The target was the Cyclic-phosphate processing Receiver domain-containing protein.

Target sequence: MNYKLFLDDERHPAEDGWVVARSSKEAIEIVTQRGMPQELALDHDLGFKVWGISGFGQSTEYDTSRTFVRWLIDELDAGRLKLPADFKYSVHSQNPVGSRWLLLTMADIVFQFQPV

Starting minibinder: RRRRRRIFEEVRRRLVRLYARLIKDDDDTLTVIYSVNSNGELYYKLENDDGEEYVVRVARLRR

Backbone model:
């Protein structure tokens, strides 16, 4: 069944009916299980992953939706995923460099892989 | 620039220019709808939070 995926580490979608992913890894897991969403809403910066307890040797890895988007390209290239008809995406990032990257990279994906 | 995918470079440059026009605040959302009209032409519709919109036609896309 069609679903909508909202990728953001902090915010909630304004409307009901979105599946929320809090990391690039979680988004990958959801799409692997359910296939490509009908609508995709993207933040760029997904925050640091944190191991351990705050103040006791914490280490972090910075997460962005670029990891998820690059994975999408690989899956689409391989034919393991397909874009649905009427696919729609939006970008809601406060990072202008990241927002621009997402806009252009997703536009290239849609251009390359649209159903014709 | 002899293939269908390389034609997208010019569309990409136009999208960059439109981004600067459509995003006025750091918090703005830019929504992109990709569609095909009845003539088989591909286009992007970009819309910001204020409801301003712009259409980029991909007339150079081959089928």
């Amino acid at each position: 069944m069609n679903y909508k995926l909202f990728l953001d580490d902090e915010r909630h979608p304004a409307e009901d009916g979105w599946v929320v992913a809090r990391s690039s890894k979680e988004a990958i897991e959801i799409v692997t299980q359910r296939g490509m969403p009908q609508e995709l809403a993207l933040d760029h910066d997904l925050g640091f992953k944190v191991w351990g307890i705050s103040g006791f040797g914490q280490s972090t890895e910075y997460d962005t939706s670029r990891t998820f988007v690059r994975w999408l390209i690989d899956e689409l290239d391989a034919g393991r995923l397909k874009l649905p008809a009427d696919f729609k995406y939006s970008v809601h990032s406060q990072n202008p460099v990241g927002s621009r990257w997402l806009l252009l990279t997703m536009a290239d994906i849609v251009f390359q892989f649209q159903p014709v | 620039r002899r293939r269908r995918r390389r034609i997208f470079e010019e569309v990409r440059r136009r999208l960059v220019r439109l981004y600067a026009r459509l995003i006025k605040d750091d918090d703005d959302t830019l929504t992109v709808i990709y569609s095909v009209n009845s003539n088989g032409e591909l286009y992007y519709k970009l819309e910001n939070d204020d409801g301003e919109e712009y259409v980029v036609r991909v007339a150079r896309l081959r089928r």

All structures and outcomes here were computed predictions, and none was tested experimentally.

## Step 1: Y44L

The Y44L variant was predicted to bind less avidly than the starting design and was dropped. Binder Y44, on the second strand, had rested against target A107 and hydrogen-bonded to its backbone. With leucine, no reliable complex emerged, suggesting that the ring or its hydroxyl mattered.

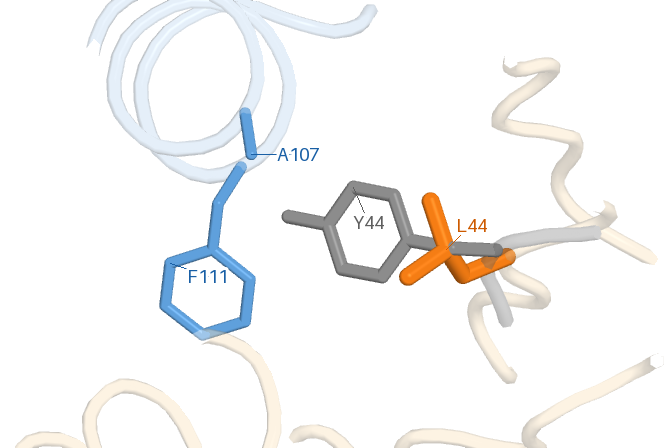
Y44L, with the old side chain gray, the new one orange, and target A107 and F111 blue. The close-ups each come from a single predicted structure, whose polar contacts are dashed; the text goes by what most predictions agree on, which may be fewer bonds.

## Step 2: R5N and L61Q

The computed outcome of R5N with L61Q was no real change in binding, and neither was kept. Binder helix position 5 stayed free of lasting contacts. Loop residue L61 had touched target F111 and glutamine did not, so that contact appeared dispensable.

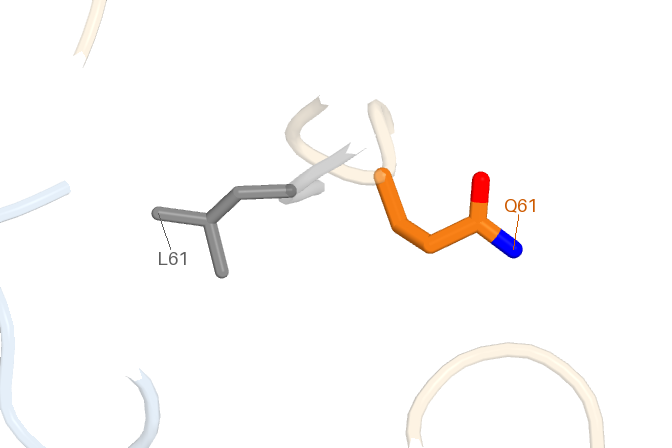
L61Q, with the old binder overlaid on the new pose and no target residue near enough to draw.

## Step 3: L15V and I33R

For L15V with I33R, the predicted advantage went to the best design so far, which stayed. Binder L15 had met target L104, and binder I33 target K88. The variant could not be placed reliably, perhaps because valine was too short or arginine repelled the lysine.

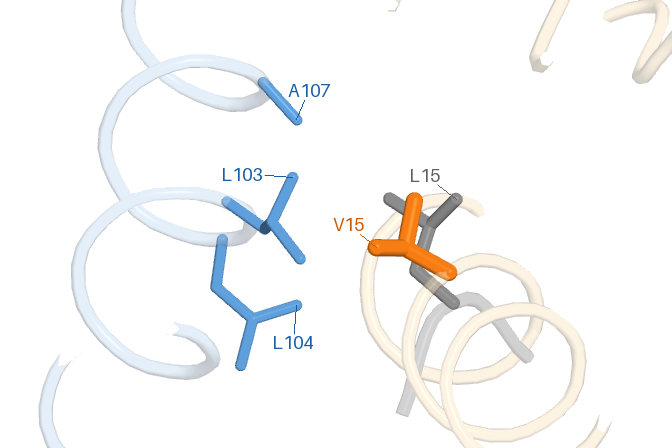
L15V beside target L103, L104 and A107.

## Step 4: F8L and R63Q

Given F8L and R63Q, the variant was expected to roughly equal the best design so far, and it was set aside. On the helix, binder L8 retained target F111 but lost A107 and D108, while binder Y19 lost its hydrogen bond to target P96. Closer contact of terminal Q63 with target V116, and new contacts of binder Y34 with target P84 and F87, may have compensated.

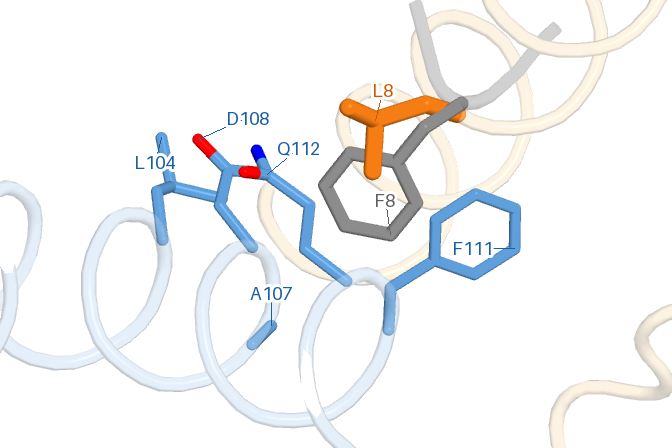
F8L beside target A107, D108 and F111.

## Step 5: D26P and I33Q

With D26P and I33Q, the binder was expected to bind more tightly, and both were carried forward. In the binder loop, proline settled against target Q94, which aspartate had only grazed. Binder Q33 preserved the first strand's contact with target K88. Proline may have steadied the loop, but neither replacement was tried alone.

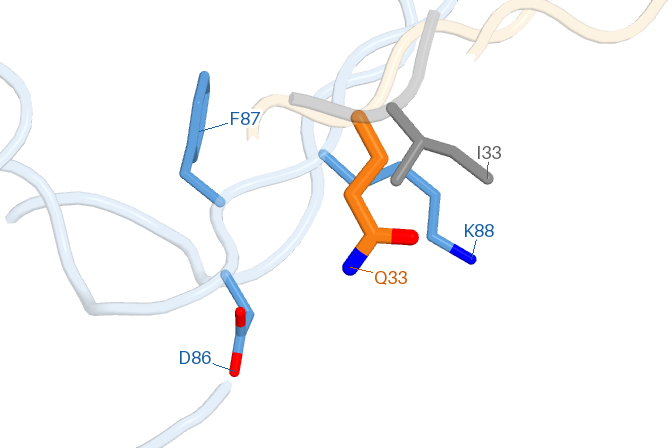
I33Q beside target D86, F87 and K88.

## Step 6: L15G

The L15G variant was predicted to associate far less readily than the best design so far and was discarded. Glycine removed the side chain that lay against target L104, and no dependable pose remained. Lost hydrophobic contact and a more flexible helix were both plausible causes.

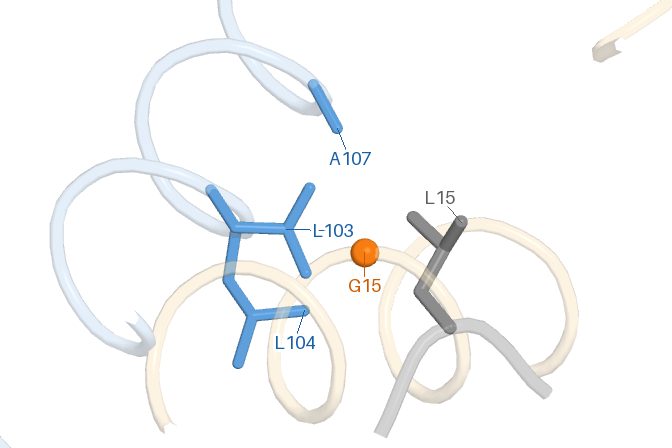
L15G overlaid on the earlier design's pose, beside target L103, L104 and A107.

## Step 7: V36P

The V36P variant was predicted to bind more avidly than the best design so far and replaced it. Neither residue at this first-strand position consistently touched the target. Elsewhere, binder Q33 gained a hydrogen bond to the target's D86 backbone, although binder L61 left target F111 and binder R12 approached the like-charged target R100. Any benefit was probably indirect.

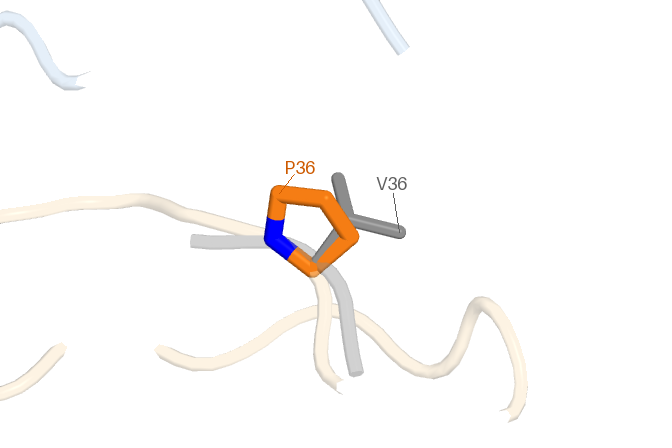
V36P, with no target residue near enough to draw.

## Step 8: L15F and L42I

The modelled outcome of L15F with L42I was a large loss of binding, and both were rejected. Binder F15 reached target L103 and A107 as well as L104, while second-strand position 42 moved from target V116 to F111 and Q114. New hydrogen bonds formed, but binder Q33 lost target D86 and binder Y34 lost target F111. The contacts did not explain so large a decline.

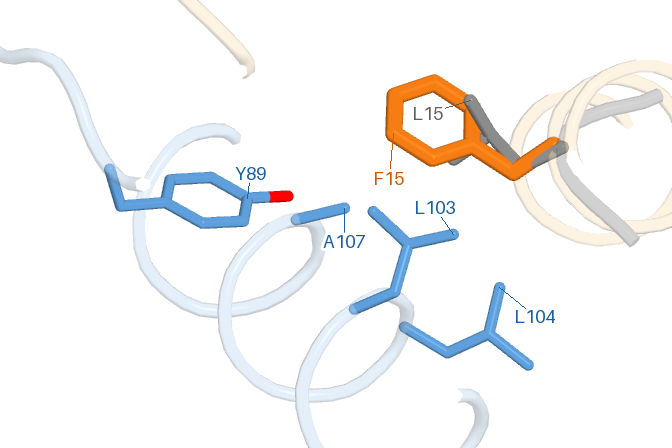
L15F beside target Y89, L103, L104 and A107.

## Step 9: I7F and D27Y

For I7F with D27Y, predicted binding favored the best design so far, so neither was kept. Binder helix position 7 touched target F111 either way. Loop position 27 exchanged its hydrogen bond to target Q94 for simple packing, and binder Y44 lost target V110. Either loss might have contributed.

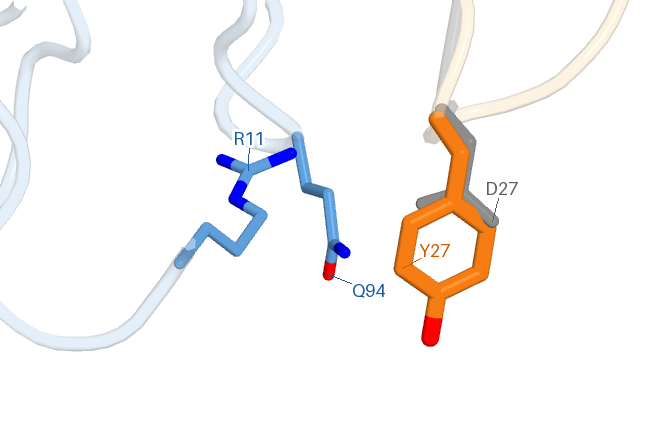
D27Y beside target R11 and Q94.

## Step 10: V32D

Given V32D, the variant was expected to fall far short of the best design so far, and it was dropped. Binder V32 had paired backbone to backbone with target Y89 and leaned against it. Aspartate yielded no trustworthy pose, probably because it forms strands poorly and its charge is costly to bury.

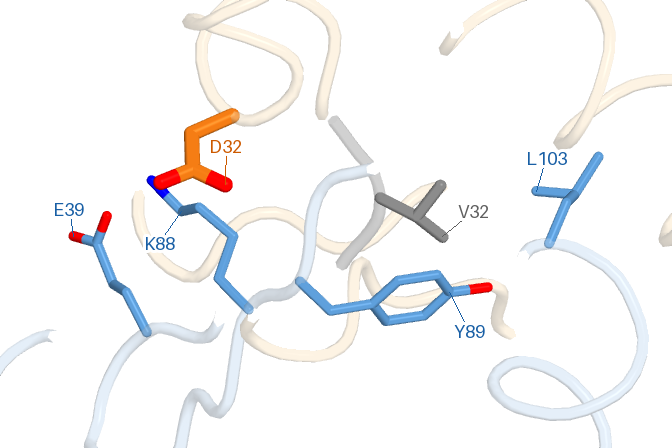
V32D overlaid on the earlier design's pose, beside target E39, K88, Y89 and L103.

## Step 11: V16L

With V16L, the binder was expected to bind more tightly, and the replacement was kept. Leucine met target R100 and L104 as valine had, while binder Y19 gained packing against R100 and binder D27 against target Q94. Binder R12 also no longer sat close to R100. Leucine's longer reach and preference for helices may have improved the fit.

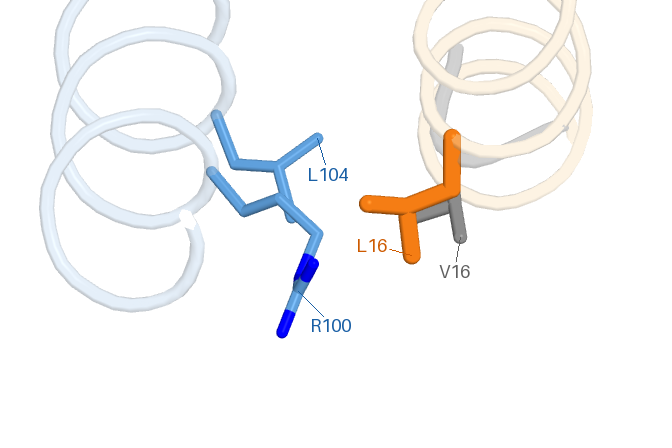
V16L beside target R100 and L104.

## Step 12: Y19R and Y34F

The variant with Y19R and Y34F was predicted to associate far less readily than the best design so far and was rejected. Binder R19 hydrogen-bonded to the target's P96 backbone, but gave up target S99 and put a positive charge beside R100. Binder F34 kept target V110, trading F111 and Q114 for Y89, and binder L15 lost target L104. Repulsion and lost packing could both have contributed.

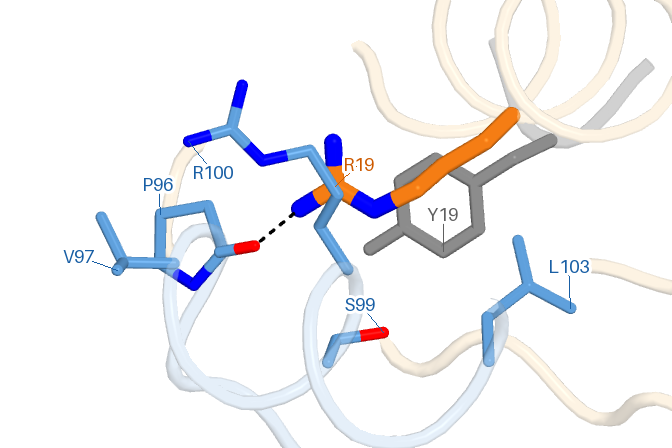
Y19R beside target P96, S99, R100 and L103.

## Step 13: L16D and Y34W

The variant with L16D and Y34W was predicted to bind far less avidly than the best design so far and was discarded. Binder D16 formed a salt bridge with target R100 but placed a charge against hydrophobic L104. Binder W34 reached target P115 while losing F111 and Q114. Either cost may have outweighed the salt bridge.

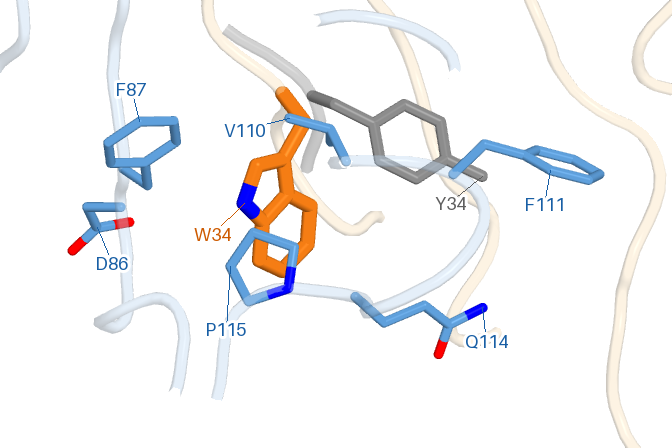
Y34W beside target V110, F111, Q114 and P115.

## Step 14: R12S and Y44F

The computed outcome of R12S with Y44F was a gain in binding, and both were carried forward. Binder S12 still touched target L104, without arginine's charge. Binder F44 gave up the hydrogen bond to target A107 but lay against A107, V110 and now F111. Read alongside Y44L, this suggested that the ring mattered more than the hydroxyl, although the gain belonged to the pair.

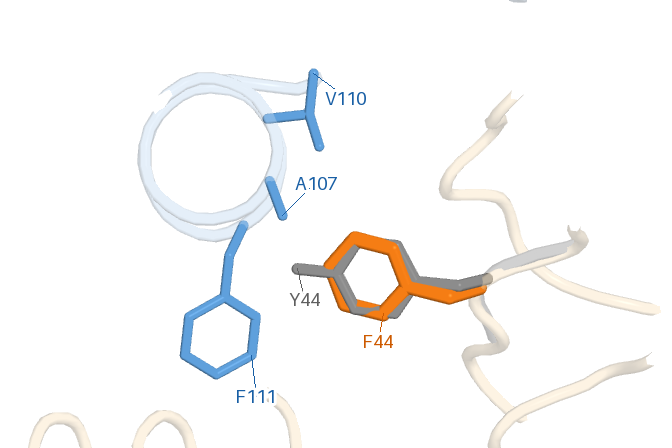
Y44F beside target A107, V110 and F111.

## Step 15: R1S and A20D

For R1S with A20D, the predicted advantage went to the variant, which became the best design so far. Binder position 1 made no lasting contact either way. On the helix, D20 formed a salt bridge with target R100 where alanine had been unengaged. That bridge was the likelier cause, though it was not isolated.

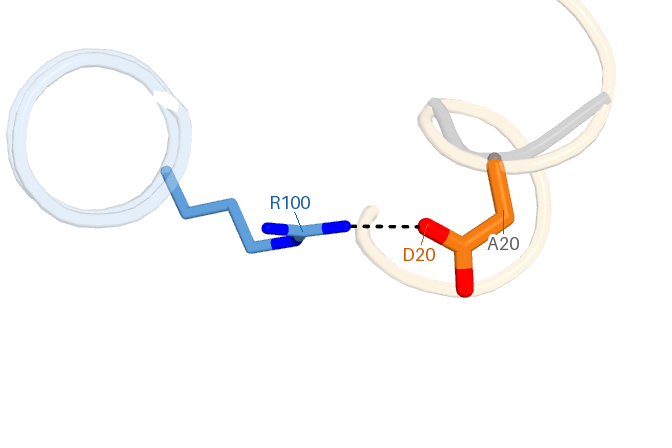
A20D beside target R100.

## Step 16: L18A and S38E

Given L18A and S38E, the variant was expected to bind about as well as the best design so far, and neither was kept. Consistent with that, neither binder helix position 18 nor loop position 38 engaged the target steadily, before or after.

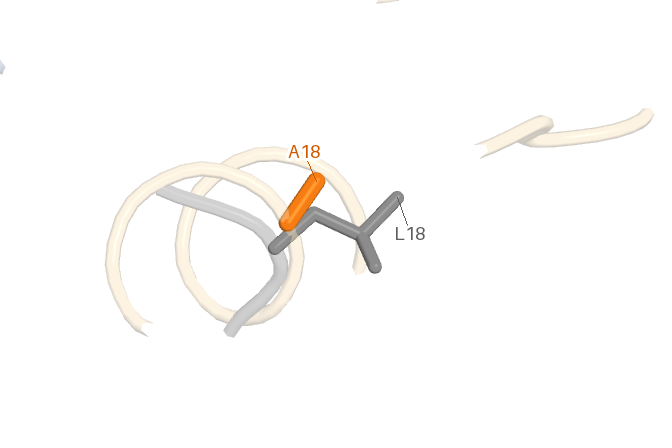
L18A, with no target residue near enough to draw.

## Step 17: D20A and T31I

With D20A and T31I, the binder was expected to bind far less tightly, and both were rejected. The salt bridge to target R100 vanished, and binder position 31 brushed target V91 instead of K88, Y89 and S90. The binder also shifted, taking its S12 and L15 off target L104. This supported a role for the bridge, but T31I may have shared responsibility.

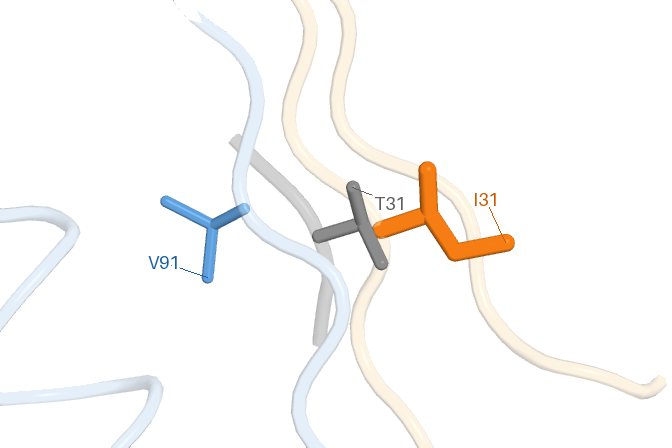
T31I beside target V91, with the old binder overlaid on the new pose.

## The final design

The best design overall came from step 15 and carried R1S, R12S, V16L, A20D, D26P, I33Q, V36P and Y44F. It was predicted to bind far better than the start, through a confidently modelled interface.

Final sequence: SRRRRRIFEEVSRRLLRLYDRLIKDPDDTLTVQYSPNSNGELYFKLENDDGEEYVVRVARLRR

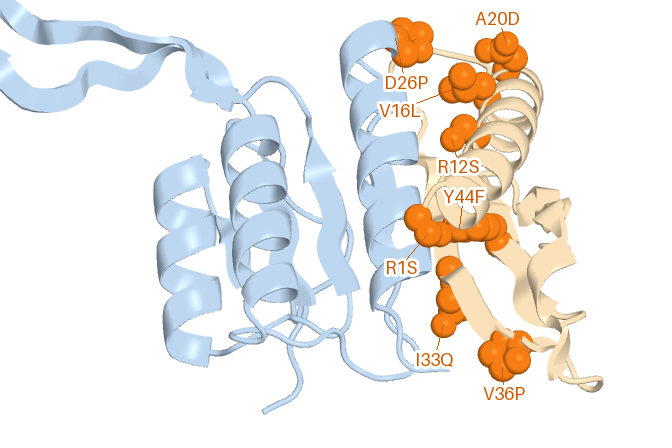
The final complex, with the target pale blue, the binder pale orange, and side chains that differ from the start as orange spheres.

## What the predictions favored

Against the target's helix, the predictions favored hydrophobic residues of suitable size: binder L15 and L16 at target L104, and binder Y19 at target S99, R100 and L103. An acid suited target R100 when placed at binder position 20. Aromatic binder residues F8, Y34 and F44 covered the patch around target A107, V110 and F111, though leucine appeared tolerable at position 8.

Along the target's strand, nonpolar binder L30 and V32 paired with the backbones of target V91 and Y89. Neutral binder Q33 sat beside target K88, and the loop containing P26 and D27 hydrogen-bonded to target H92, S93 and Q94.

The clearest things to avoid in the binder were glycine at 15, aspartate at 32 and leucine at 44. Paired replacements argued, less certainly, against resizing L15, placing an acid at 16 or arginine at 19 or 33, and replacing D20, D27 or Y34.